# Designing a minibinder against an acyl carrier protein

The target was an acyl carrier protein from Alphaproteobacteria, and the binder was a helical miniprotein of 85 residues.

Target sequence: MSCNCIIEFNAAAYIRDRLCATVKHCLGIRVSEVKLGHRLIEDLHCDSIDHVEIAMAIEDRFGIAITDDEAARCSTVADYADLIGDKLKAAFPAAGGAQCAAS

Starting binder sequence: SAAALARLMRIMREVREAVEALDERRVREVGEEAARELSARDLIAVYRLMKRMKNESRNPEEREIAEREMKVYDRIIHAKRAAEQ

The two are predicted to dock like this:
């Protein structure tokens, strides 16, 4: 497995774990668990303000900015994971060449 | 803090009074003040309190007022987010 593959795998797992925990924290006892495949409206029953709170919590956790338009385009938790990944790549382009680490 | 809580309670009272009076100009004025003076986190907490009252109160009049208050806070929260972006 190449160094780039290990770094990308670890980043994806890091994002997934942190994101799912963040969404679970925002929704609390209203949901038993949060997975990438969960749909925000249909599965997690998010209303307009839940979407705002989730976006704000993600901004705080990952140090990124999410507009209301970007948040509105996220239908699943996985959509947020993709958005986070894109924003982190844009903010830290040199990190893609970071040293290899076993995982 | 005591001052932050007093500010929150005053704004909640003013929104309720404007909603009860069906005074849309006053709702807009208080909403702009709320967006300036309260954090998004506090506004969301109030929204959720109003949503609980809408869903759980046994008093139909309280449910109707709470629903109208929810809509006001929903609008305030979104306007505040847009202004901060």
């Amino acid at each position: 497995m190449s160094c780039n593959c290990i770094i990308e795998f670890n980043a994806a797992a890091y994002i997934r774990d942190r994101l799912c925990a963040t969404v679970k924290h925002c929704l609390g006892i209203r949901v038993s668990e949060v997975k990438l495949g969960h749909r925000l409206i249909e599965d997690l029953h998010c209303d307009s303000i839940d979407h705002v709170e989730i976006a704000m919590a993600i901004e705080d956790r990952f140090g990124i900015a999410i507009t209301d338009d970007e948040a509105a385009r996220c239908s699943t938790v996985a959509d947020y994971a993709d958005l986070i990944g894109d924003k982190l790549k844009a903010a830290f382009p040199a990190a893609g060449g970071a040293q290899c680490a076993a995982s | 803090s005591a001052a932050a809580l007093a500010r929150l309670m005053r704004i909640m009272r003013e929104v309720r009074e404007a909603v009860e009076a069906l005074d849309e100009r006053r709702v807009r004025e208080v909403g702009e003040e709320a967006a300036r003076e309260l954090s998004a986190r506090d506004l969301i907490a109030v929204y959720r309190l109003m949503k609980r009252m809408k869903n759980e109160s046994r008093n139909p009049e309280e449910r109707e007022i709470a629903e109208r208050e929810m809509k006001v806070y929903d609008r305030i929260i979104h306007a505040k987010r847009a202004a901060e972006q």

All structures and binding outcomes here were computed, and none was measured in an experiment.

The site on the target combined nonpolar side chains (I49, V52, M56) with acidic ones (D47, D50, E53, E59, D68). From binder helix 3, A40, I44 and Y47 covered the nonpolar patch. Binder Y47 also hydrogen-bonded to target D47, and R48 and K51 formed salt bridges near the target's like-charged R30. From helix 4, D74 and I77 lay against target I49, H78 met target S48 and V52, and R81 paired with target E59 and D68. Binder Q85 hydrogen-bonded to the target backbone at I66 and D68.

Each design below was made from the best design so far and compared with it. All changes were in the binder.

1. R48H + D74N + R81E greatly reduced predicted binding. Binder R48 had paired with target D50 and E53, and R81 with target E59 and D68. No reliable pose emerged. Histidine is mostly neutral and glutamate is negative, so lost attraction and new repulsion were plausible causes, though the changes could not be separated.

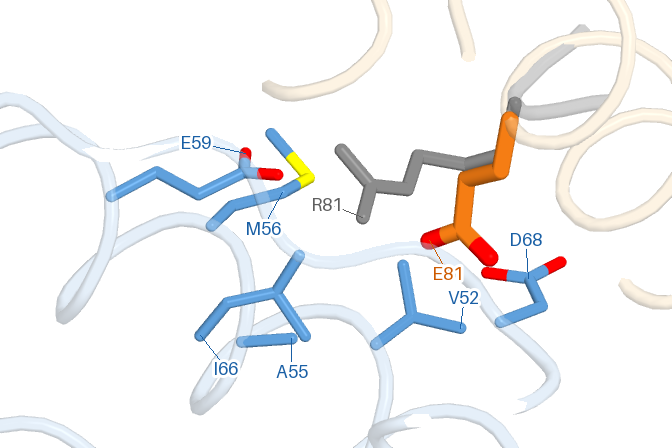
R81E overlaid on the earlier pose near target E59, I66 and D68, with the old side chain gray, the new one orange and target residues blue. These views use one predicted model apiece and draw its polar contacts as dashes; the text counts only contacts that most of the models share.

2. With R48V + D74L + I77M + R81Y, the binder was predicted to bind much more weakly. Leucine and methionine offered nonpolar surface where D74 and I77 had touched target I49, but neither valine nor tyrosine could replace an arginine's salt bridges. The model found no convincing placement, and the starting design was kept.

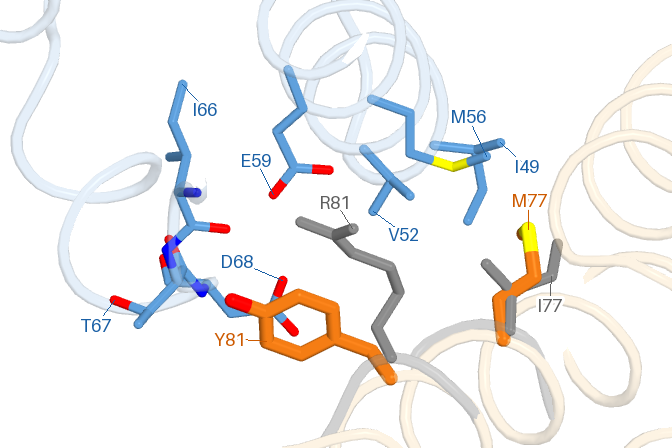
R81Y and I77M overlaid on the earlier pose, with target I49, V52, E59 and D68.

3. Predicted affinity decreased sharply for I44L + Y47F + N55K + E69R. Binder I44 had rested on target I49, E53 and M56, and leucine branches differently. Phenylalanine lacks the hydroxyl that binder Y47 could offer target D47. Binder positions 55 and 69 had made no lasting contact, and adding positive charge there did not secure a pose.

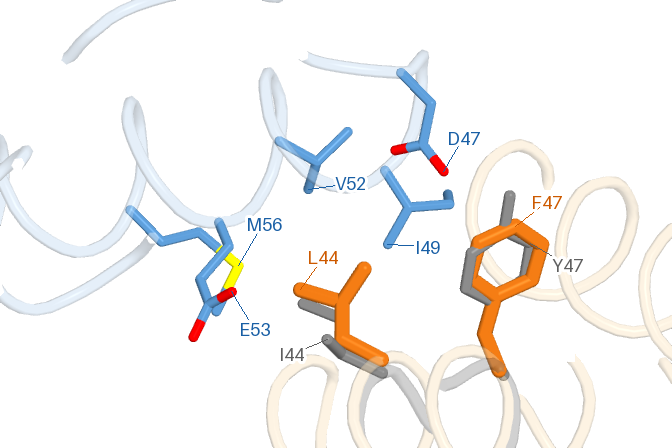
I44L and Y47F set on the earlier pose beside target D47, I49, E53 and M56.

4. R41M + R48F + D74N + I77V was predicted to bind far worse. Binder R41 had only grazed target M56 and D60, so the other changes seemed likelier causes. Phenylalanine put an uncharged ring opposite target D50 and E53, while valine shortened a side chain that had covered target I49. The complex was left uncertain.

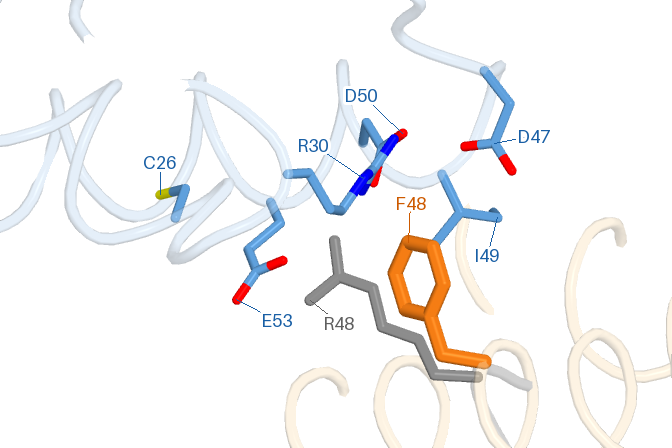
R48F superimposed on the earlier pose among target R30, D50 and E53.

5. For R48Q + D74A + R81N, predicted binding was strongly reduced. Glutamine and asparagine can donate hydrogen bonds but carry no charge, so polarity alone may have been a poor substitute for the arginines. Alanine also trimmed the side chain beside target I49. No dependable pose was available to test either explanation.

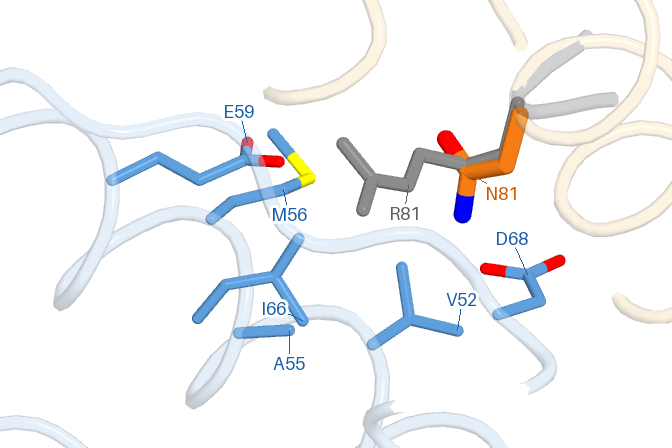
R81N placed on the earlier pose near target E59, I66 and D68.

6. The combination R48W + I77V + H78E was predicted to bind worse. Binder H78 had hydrogen-bonded to target S48 and touched target V52. Glutamate removed its ring and brought negative charge toward an acidic surface, while tryptophan gave up the salt bridges of R48. Either could have contributed, but the binder's position was unresolved.

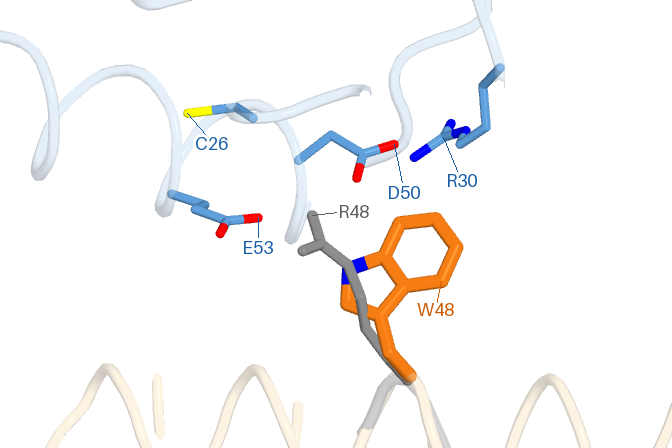
R48W overlaid on the earlier pose, with target C26, R30, D50 and E53.

7. R48K + D74N + I77T + R81L caused a large decrease in predicted affinity, and no trustworthy pose remained. Lysine preserved the charge at binder position 48. Leucine, however, could not pair with target E59 or D68, and threonine put a smaller, polar group where I77 had met target I49. These less conservative changes were the more natural suspects.

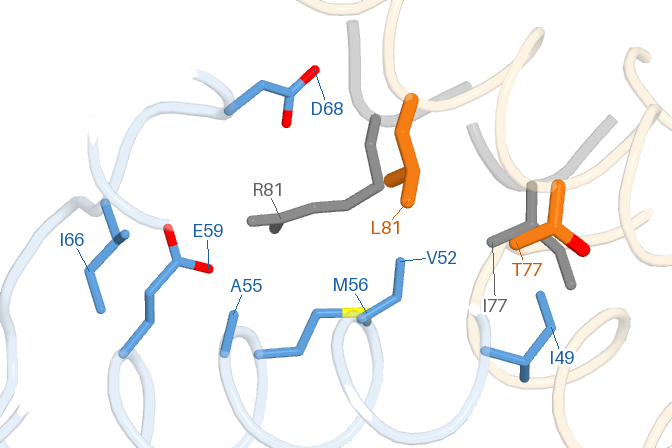
R81L and I77T with target I49, V52, E59 and D68.

8. After Y47I + D74I + H78S, predicted binding was greatly reduced. Binder Y47 and H78 had each combined a ring for packing with a hydrogen bond, to target D47 and S48 respectively. Isoleucine and serine each kept only part of that chemistry. Both interface arginines remained, yet the binder had no well-defined placement, suggesting that they alone were insufficient.

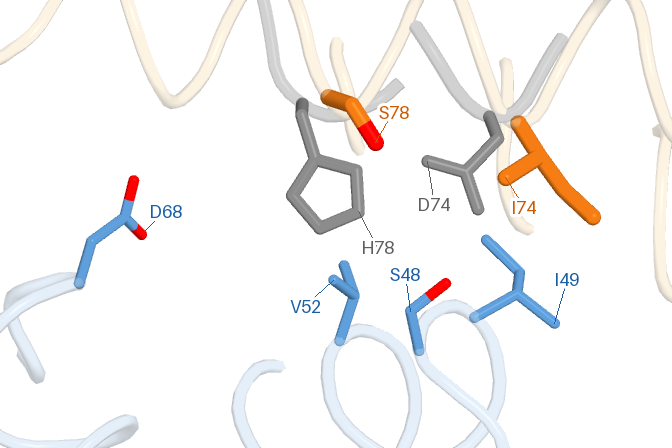
H78S and D74I beside target S48, I49 and V52.

9. I44Y + Y47F + K51E + H78F was predicted to bind more weakly. Binder K51 had paired with target D47, which glutamate would be expected to repel. Tyrosine added bulk where I44 had fitted against target I49, E53 and M56, and neither phenylalanine could keep its predecessor's hydrogen bond. Without a credible pose, no single change could be blamed.

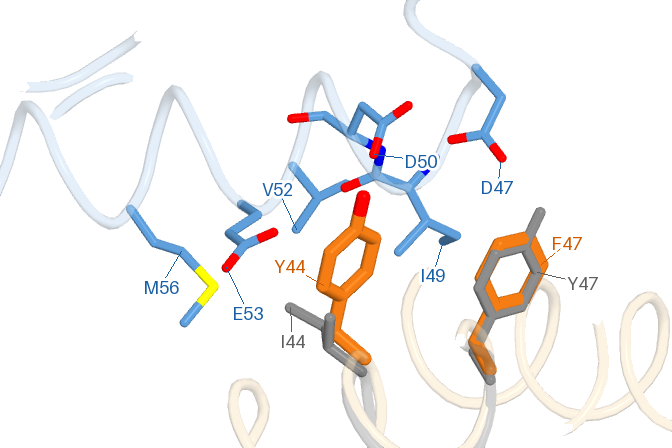
I44Y and Y47F laid over the earlier pose near target D47, I49, E53 and M56.

10. Predicted affinity decreased with I44T + Y47F + R48W. The binder adopted a different pose, in which none of the new residues stayed in contact with the target. The changes had removed nonpolar surface, a hydroxyl and a positive charge from helix 3, which together may have been holding that helix on the site.

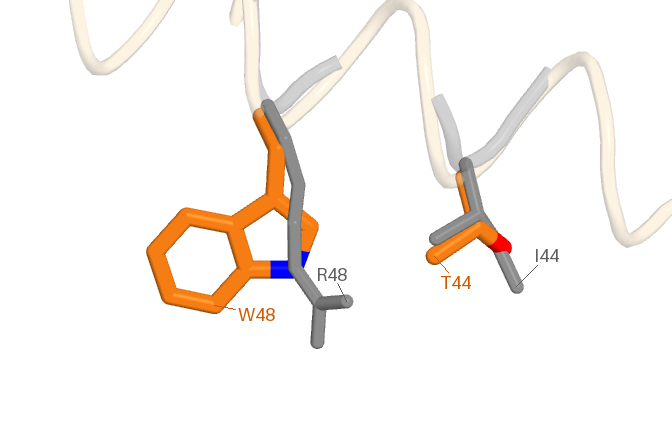
R48W and I44T, with the old binder laid onto the new pose and no target residue near enough to draw.

11. R41E + R48D + I77V + R81Y was predicted to bind much worse. Binder R48, formerly paired with target D50 and E53, became an acid, as did R41 near target D60. The charge facing target E59 and D68 also disappeared. Electrostatic mismatch was a likely explanation, although the model settled on no clear complex.

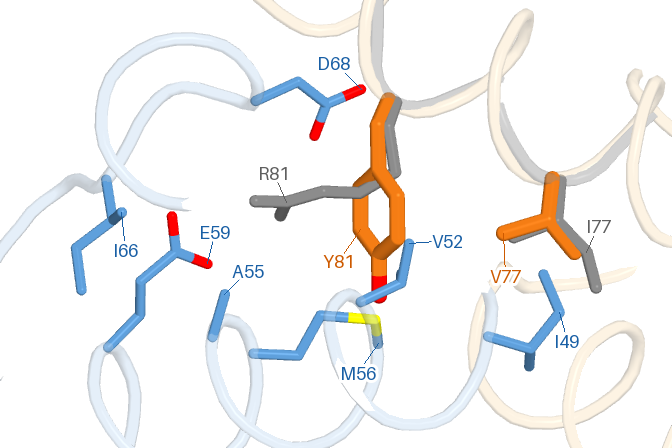
R81Y and I77V overlaid on the earlier pose, with target I49, V52, E59 and D68.

12. With R41F + I77F + H78M, predicted binding was reduced by a wide margin. The new side chains were all nonpolar, but phenylalanine may have been too bulky where I77 had met target I49. Methionine replaced the ring against target S48 and V52 with a flexible chain. No firm pose resulted, so added hydrophobicity was evidently not enough.

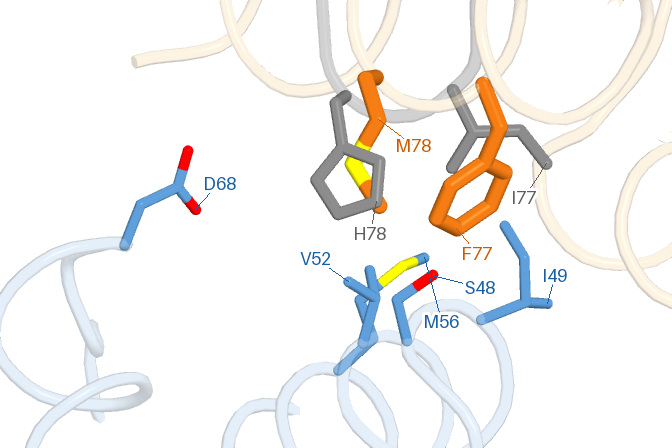
H78M and I77F next to target S48, I49, V52 and M56.

13. A40L + Y47P + R48Q + Q85V left predicted binding essentially unchanged. The pose differed, and the changed positions all lost their contacts, including that of A40 with target M56 and those of Q85 with the target backbone. Proline also tends to disrupt helices. The contacts did not explain the even result, which therefore did not show that the original interface tolerated these changes. The starting design remained the best design so far.

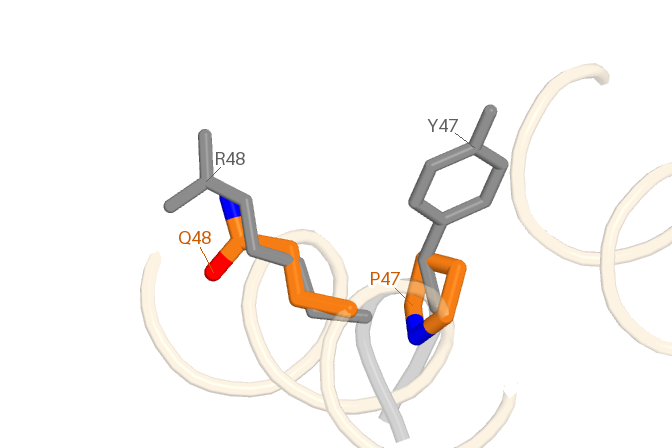
R48Q and Y47P, with the old binder superimposed on the new pose and no target residue within drawing range.

14. R48K + K51R + D74E greatly improved predicted binding. Binder K48 kept the salt bridge to target E53, gave up target D50 and hydrogen-bonded to the backbone of target C26. It was no longer close to target R30. Binder R51 still lay near that like charge, but its broad guanidinium group now paired with both target D47 and D50.

On helix 4, E74, a methylene longer than aspartate, hydrogen-bonded to target S48 while staying against target I49. Binder H78 also gained contact with target I49. The gain plausibly came from keeping the charges while adjusting their reach. No change was tested alone, and R48K had also appeared in design 7. All three were carried forward.

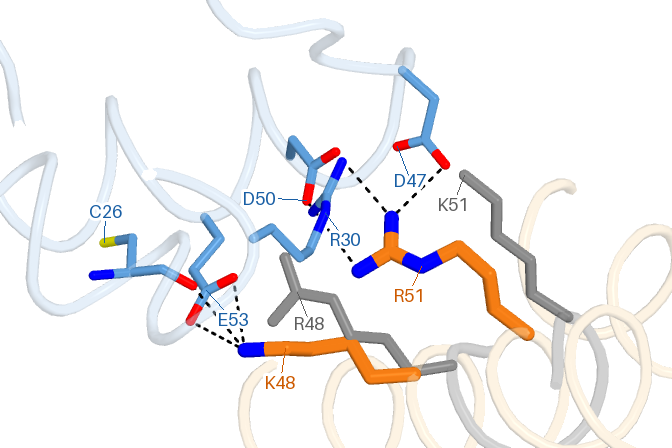
R48K and K51R with target C26, R30, D47, D50 and E53.

15. Y47R + R51A + H78S was predicted to bind far more weakly than design 14. Alanine could not maintain the salt bridges to target D47 and D50, and an arginine at binder position 47 apparently did not compensate. As in design 8, both rings lying against the target around S48 and I49 were removed, and the pose became unreliable. Design 14 was retained.

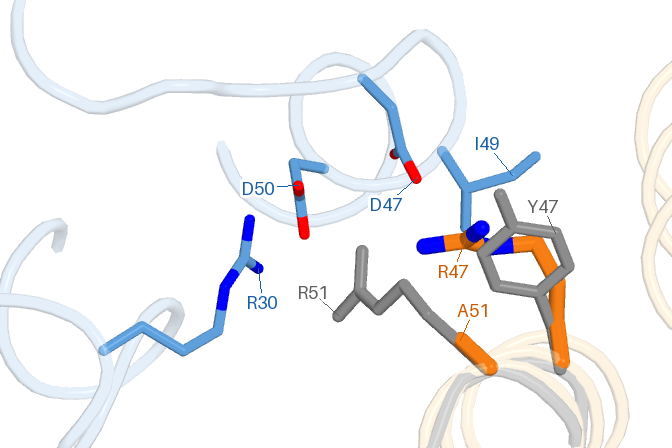
R51A and Y47R set on the earlier pose near target R30, D47, I49 and D50.

16. Predicted affinity increased with A2S + R41W + L49E + H78F. In design 14, binder R41 had formed a salt bridge with target D60, whereas W41 lay against target M56 and A57. Binder F78 lost histidine's hydrogen bond to target S48 but covered target S48, I49 and V52. Binder R81 also lost its pairing with target E59.

Broader nonpolar contact seemed to outweigh these polar losses, although H78F had been part of the weaker design 9 and neither ring was tested alone. Binder positions 2 and 49 had no persistent target contact before or after. All four changes were carried forward.

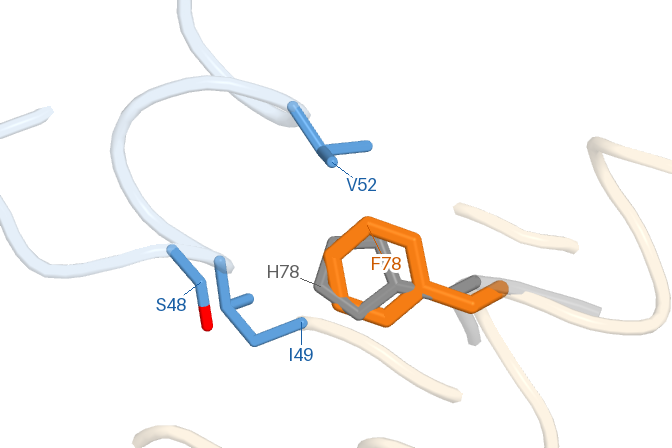
H78F against target S48, I49 and V52.

17. W41K + Y47M + F78L + R81I sharply reduced predicted binding relative to design 16. It removed the aromatic rings that had covered target M56, A57, I49 and V52, along with the hydrogen bond to target D47. Isoleucine might have mimicked the contact of R81 with target V52, but not its salt bridge to target D68. No pose could be assigned with confidence.

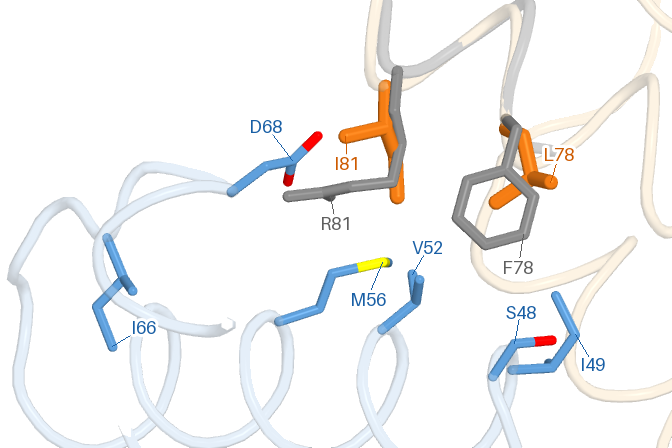
R81I and F78L overlaid on the earlier pose, with target S48, I49, V52 and D68.

Design 16 was the best overall. It had a confidently modelled interface and was predicted to bind far better than the starting design, from which it differed by A2S + R41W + R48K + L49E + K51R + D74E + H78F.

Final binder sequence: SSAALARLMRIMREVREAVEALDERRVREVGEEAARELSAWDLIAVYKEMRRMKNESRNPEEREIAEREMKVYERIIFAKRAAEQ

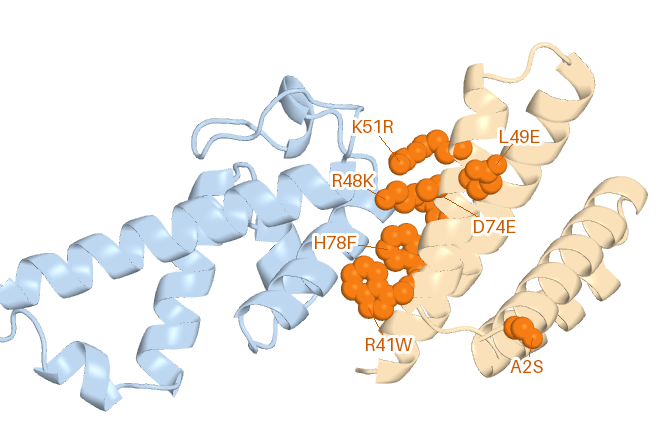
The final complex, with the target pale blue, the binder pale orange and side chains that differ from the start shown as orange spheres.

The predictions favored a binder that covered the target's nonpolar patch and met the surrounding acids with positive charge. Binder A40, I44 and I77 supplied small or branched nonpolar side chains against target M56 and I49. Aromatic W41 and F78 extended that cover to target A57 and V52, while Y47 combined packing on target I49 with a hydrogen bond to target D47. Around this core, the preferred residues were K48 for target E53 and the C26 backbone, R51 for target D47 and D50, E74 for target S48, and R81 for target D68.

The predictions argued against acidic or neutral residues at binder positions 48, 51 and 81, against reshaping I44 or I77, and against losing the rings at 47 and 78. Every design that replaced R81 was predicted to bind far worse. Because changes were always made in groups, these preferences were better supported as a combination than as rules for single residues.